Scientist: The target is 3-hydroxyacyl-ACP dehydratase from an unclassified Motilimonas: MTDYPELIHTKIINEHQAELSLTMPTSLRYFDGHFAASPILPGVAQIEFVMFYGRTVLLLDRTFAGMEVIKFQQLIKPDTQIQLDLKFDPSKSKLYFCYHSDQGLHASGRILLS

The starting nanobody, numbered sequentially, is: DVQLVESGGGVVQPGGSLRLSCVASGYTISLLAVGWYRQAPGKEREKVAHINTDGQTVYADSAKGRFTISRDESKNTVYLQMNSLRPEDTAAYYCRAVDVSSYRSYWGQGTLVTVSS

Colleague: All structures and effects here come from computation, not experiment.

Scientist: Does A33→E/R96→S hurt the nanobody's binding?

Colleague: Yes, it is predicted to hurt badly. The binder's A33, in CDR1, packs against target L59, while R96, in CDR3, hydrogen-bonds to the backbone of target L59 and L60. The mutant has no reliable placement. A charge beside leucine or serine's short reach could be responsible.

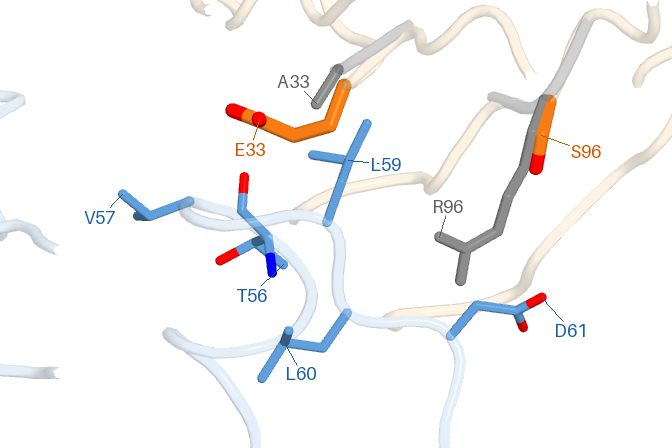
A33→E/R96→S overlaid on the earlier pose near target L59, L60 and D61, with old side chains gray, new ones orange and target residues blue. Throughout, dashed lines are the polar contacts of just the one model drawn; the text counts only contacts that most of the models share.

Scientist: Is Q56→F, in CDR2, a gain-of-affinity substitution?

Colleague: No, predicted affinity falls sharply. The glutamine hydrogen-bonds to the backbone of target T10 and rests against I12, both in a strand. Phenylalanine cannot make that bond, which may be why no dependable complex emerges.

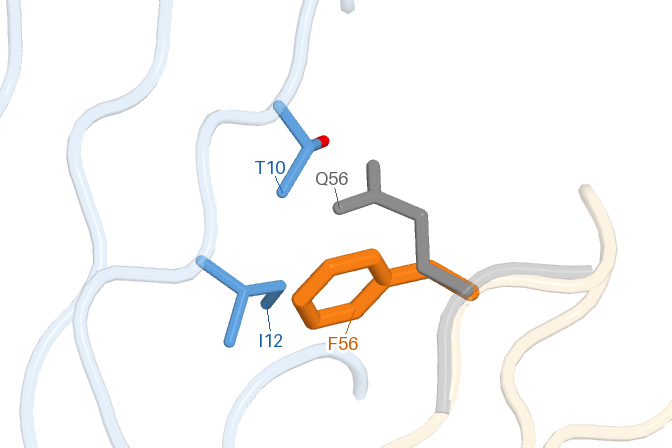
Q56→F overlaid on the earlier pose beside target T10 and I12.

Scientist: With Q56→H, is binding tightened or loosened?

Colleague: Greatly loosened, by the look of the prediction, and the binder's position is uncertain. Histidine can hydrogen-bond, so polarity alone seems insufficient. Reaching target T10 may take glutamine's length and flexibility.

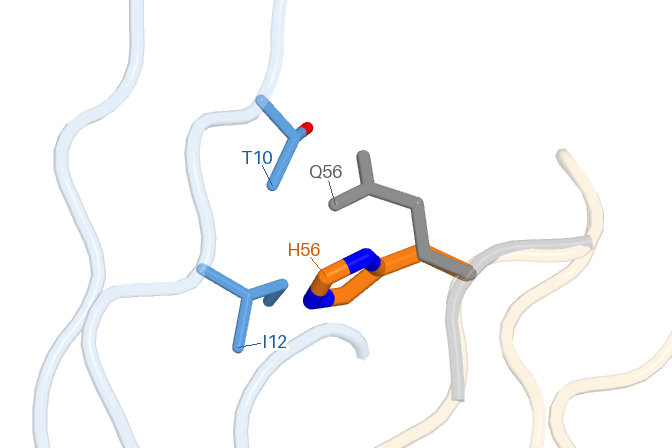
Q56→H overlaid on the earlier pose beside target T10 and I12.

Scientist: If Q56→T/V100→Y were the only difference from the running best, would binding remain the same?

Colleague: No, it is expected to drop steeply, with no trustworthy pose. Threonine may be too short to reach target T10, and tyrosine too bulky where CDR3's V100 meets the target's helical T56.

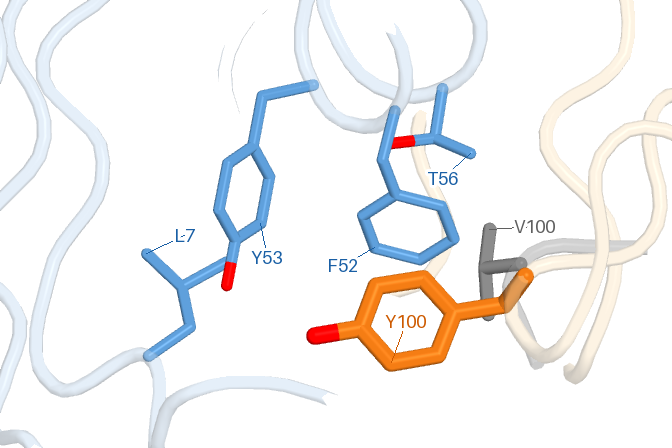
V100→Y near target F52, Y53 and T56.

Scientist: Explain what V34→L/D54→Y does to binding.

Colleague: It severely impairs predicted binding. V34 in CDR1 only grazes target L59, and D54 in CDR2 only grazes target T10. Such faint contacts don't explain why the mutant cannot be placed reliably.

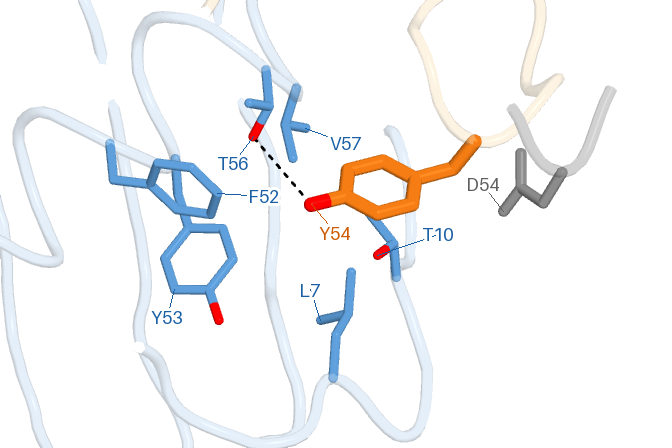
D54→Y near target T10, T56 and V57.

Scientist: Does R96→H/V100→S hurt binding?

Colleague: Yes, heavily, according to the prediction, which settles on no clear pose. Histidine may miss arginine's backbone bonds to target L59 and L60, and serine offers target T56 less nonpolar surface than valine.

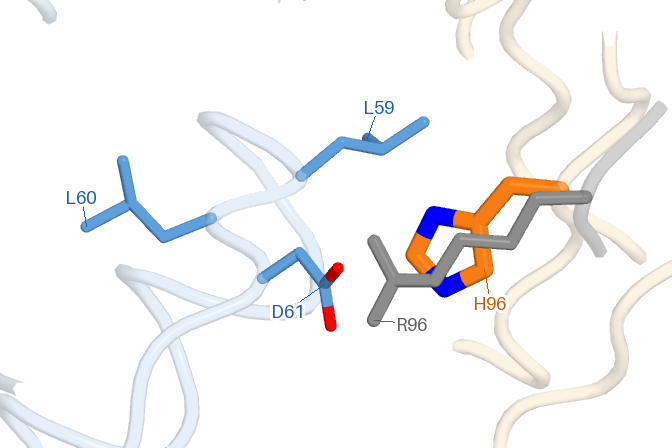
R96→H beside target L59, L60 and D61.

Scientist: Is V34→F/V58→I a gain-of-affinity pair?

Colleague: No, computed affinity is much lower and the pose unresolved. CDR2's V58 already lies against target I12 and E15, so isoleucine may crowd them. Alternatively, phenylalanine at 34, marginal to the interface, may disturb the nanobody's own packing.

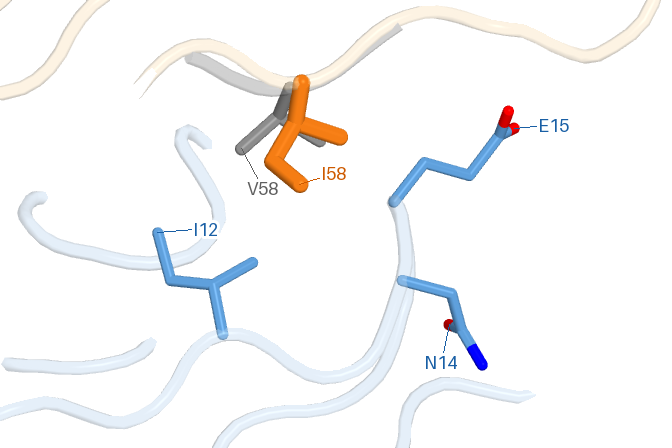
V58→I beside target I12, N14 and E15.

Scientist: With Q56→W/V98→Y, is binding tightened or loosened?

Colleague: Much looser, as modelled, with no convincing complex. Large aromatics replace both the glutamine that bonds to target T10 and the CDR3 valine that packs against target T56. Either might not fit.

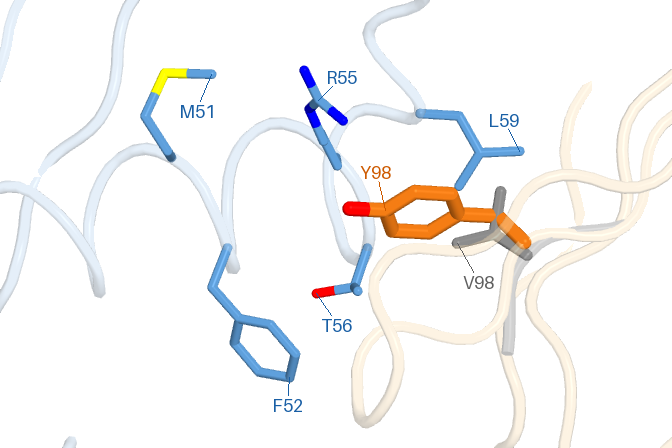
V98→Y overlaid on the earlier pose near target R55, T56 and L59.

Scientist: If Y59→K/V100→H were the only difference, would binding remain the same?

Colleague: No, it is predicted to decrease. The binder's position 59, in CDR2, just brushes target E15 either way, so lysine gains no salt bridge. H100 merely skims target F52 and T56, giving up valine's packing, though that alone may not explain the decline.

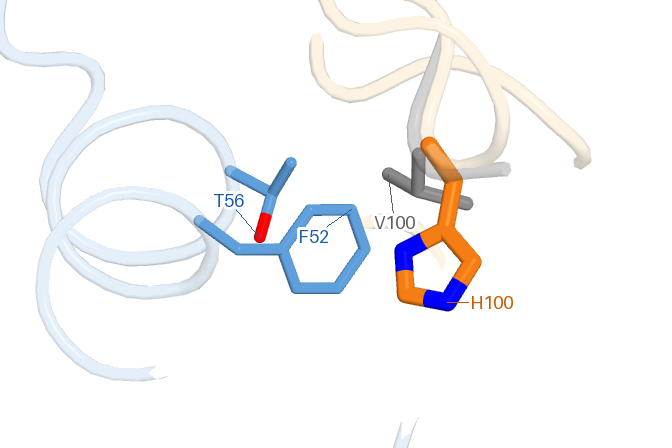
V100→H beside target F52 and T56.

Scientist: Explain what R96→L/V100→I does to binding.

Colleague: It impairs predicted binding and leaves the pose in doubt. Leucine's side chain cannot replace arginine's bonds to the target's L59 and L60 backbone, while isoleucine adds bulk beside target T56. Their effects can't be separated.

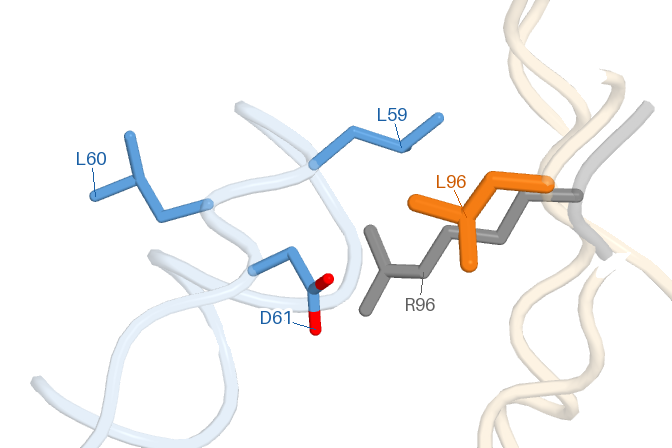
R96→L beside target L59, L60 and D61.

Scientist: Does V98→L hurt binding?

Colleague: Yes, the predicted loss is large, and no credible pose remains. Leucine is hydrophobic too, but longer and differently branched, suggesting that the space against target T56 suits compact valine.

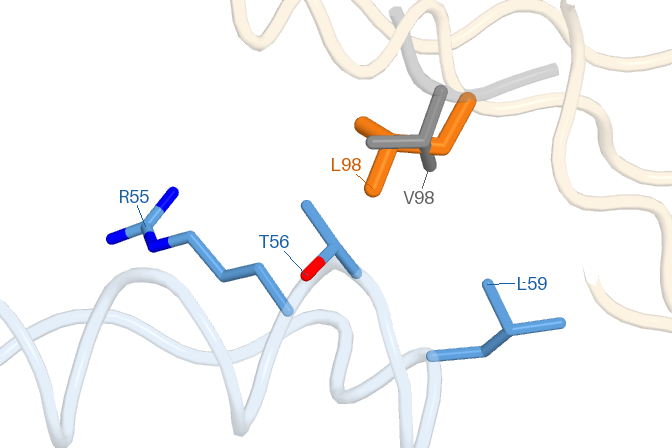
V98→L beside target R55, T56 and L59.

Scientist: Is V58→A/R96→Y a gain-of-affinity pair?

Colleague: Yes, predicted affinity improves greatly, and this becomes the running best. Y96 keeps the backbone bond to target L60 and the contact with target D61, and packs against L59 instead of bonding to it. Tyrosine suits such a spot, combining a broad ring with a hydroxyl. A58 touches target N14 and E15 where valine touched I12 and E15.

Nearby, the binder's Y37 gains contact with target D61, and its K47 and H50 with E15. H50 loses its contacts with target V57 and L58, and the binder's own D61 loses a backbone bond to E15. Neither substitution can take sole credit.

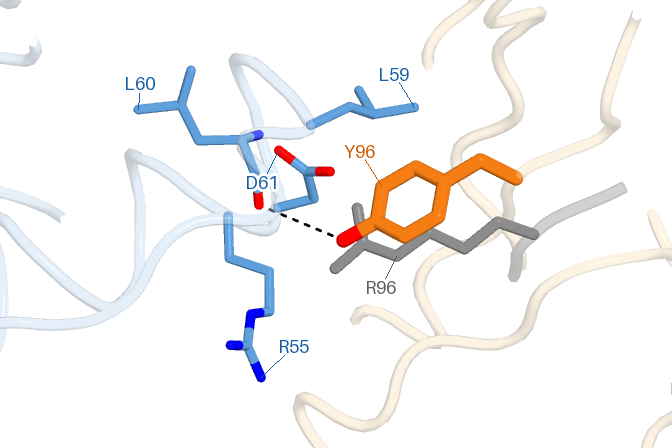
R96→Y beside target R55, L59, L60 and D61.

Scientist: With Y96→R/S105→Y, is binding tightened or loosened?

Colleague: Markedly loosened, the prediction suggests, with no secure placement. Restoring arginine removes the ring against target L59, while CDR3's S105, which hardly reaches target R55, becomes bulky. Either change could matter.

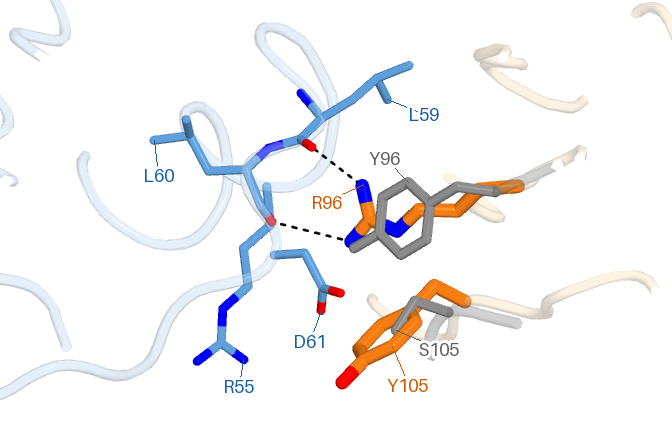
Y96→R/S105→Y near target R55, L59, L60 and D61.

Scientist: If N52→S/Y96→I were the only difference from the running best, would binding remain the same?

Colleague: No, modelled binding decreases. CDR2's N52 bonds to the backbone of target V57, whereas serine makes no lasting contact. I96 only grazes target L59, losing tyrosine's hold on L60 and D61. The binder's S105 gains a bond to target R55 as Y103 loses one. Both replacements seem too short.

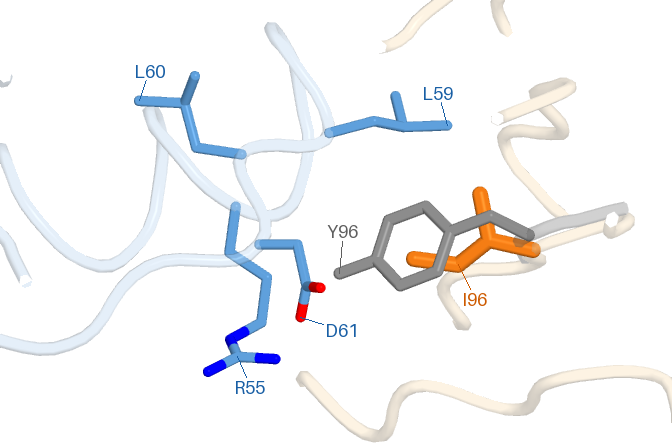
Y96→I beside target R55, L59, L60 and D61.

Scientist: Explain what N52→I/V100→A does to binding.

Colleague: It enhances predicted binding, and both substitutions join the running best. I52 trades the bond to target V57 for packing against I12 and V57, a plausible match of hydrophobic surfaces. A100 only skims target F52 and T56, so close packing there appears dispensable.

The binder's H50 regains its V57 bond and Y37 bonds to target D61's side chain and backbone, while A58 loses target N14 and Y103 loses a bond to target M51. Neither substitution's share is isolated.

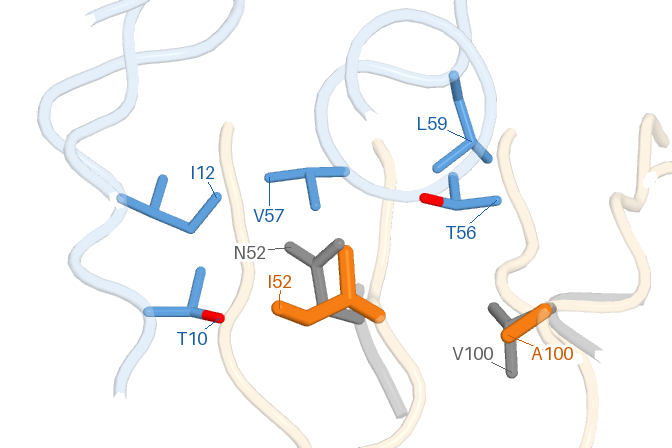
N52→I/V100→A near target T10, I12, T56 and V57.

Scientist: Does Y103→A, in CDR3, hurt binding?

Colleague: No, it is predicted to help, and it is carried forward. Tyrosine packs against target M51, F52 and R55, with a backbone bond to R55. Alanine keeps only the F52 and R55 packing. The binder also loses Y37's bond to the target's D61 backbone and an S105 bond to R55. The contacts don't explain the gain, though a smaller residue might sit more easily against the helix.

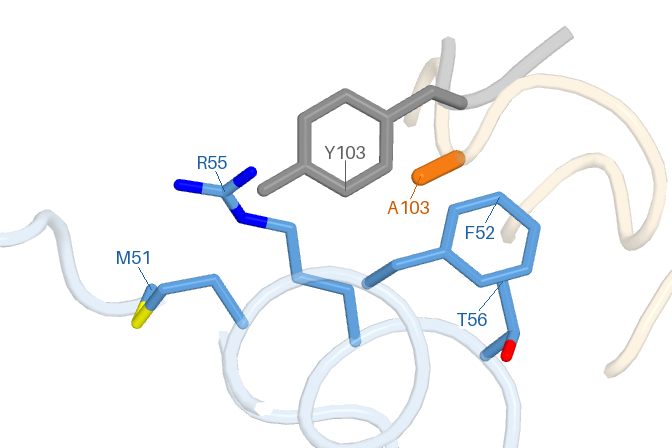
Y103→A beside target M51, F52, R55 and T56.

Scientist: Is I52→P/Y96→D a gain-of-affinity pair?

Colleague: No, predicted affinity drops sharply, so the running best stands. Isoleucine at 52 now touches target T10, I12 and V57, but proline retains only I12. D96 forms a salt bridge with target R55 and abandons L59, L60 and D61. The binder's Y37 also loses target D61, while S105 regains R55. The new polar contacts apparently cannot repay those losses.

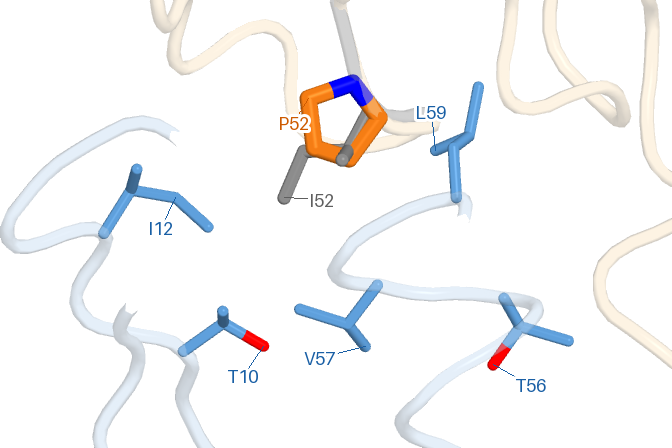
I52→P near target T10, I12 and V57.

Scientist: Which design is best overall?

Colleague: The one carrying N52→I/V58→A/R96→Y/V100→A/Y103→A, predicted to bind far better than the start, with a confidently modelled interface: DVQLVESGGGVVQPGGSLRLSCVASGYTISLLAVGWYRQAPGKEREKVAHIITDGQTAYADSAKGRFTISRDESKNTVYLQMNSLRPEDTAAYYCYAVDASSARSYWGQGTLVTVSS

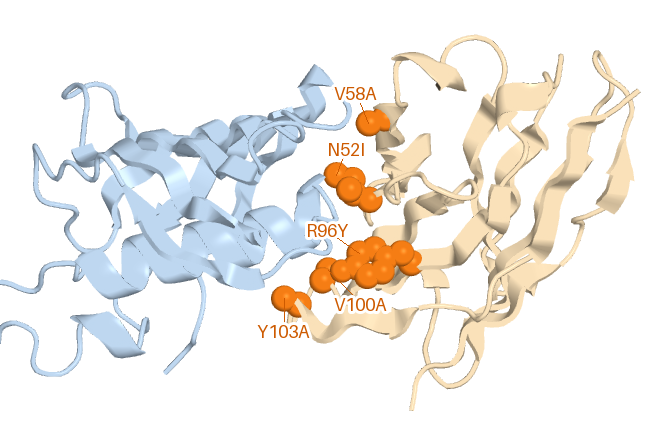
The final complex, with the target pale blue, the binder pale orange and side chains that differ from the start as orange spheres.

Scientist: What does this target want from a binder?

Colleague: The predictions favor a firm hold on the target's L59–D61 loop. Tyrosine at binder position 96 supplies both packing and a backbone bond there. A33 and K47 also lie against L59, and framework Y37, R45 and W107 surround target D61, with R45 forming a salt bridge.

Along the target's T10–E15 stretch, they favor glutamine at 56 for backbone bonds, hydrophobic isoleucine at 52 reaching across to V57, and small alanine at 58, with K47 and H50 linking E15 to L58 and L59. Against the helix bearing target F52, R55 and T56, they favor compact side chains: valine at 98 and alanine at 100 and 103.

They argue against replacing Q56, enlarging 98 or 100, or trading the loop contacts at 96 for a salt bridge. The preferences at 52, 58, 96 and 100 are less certain, since they rest on paired substitutions.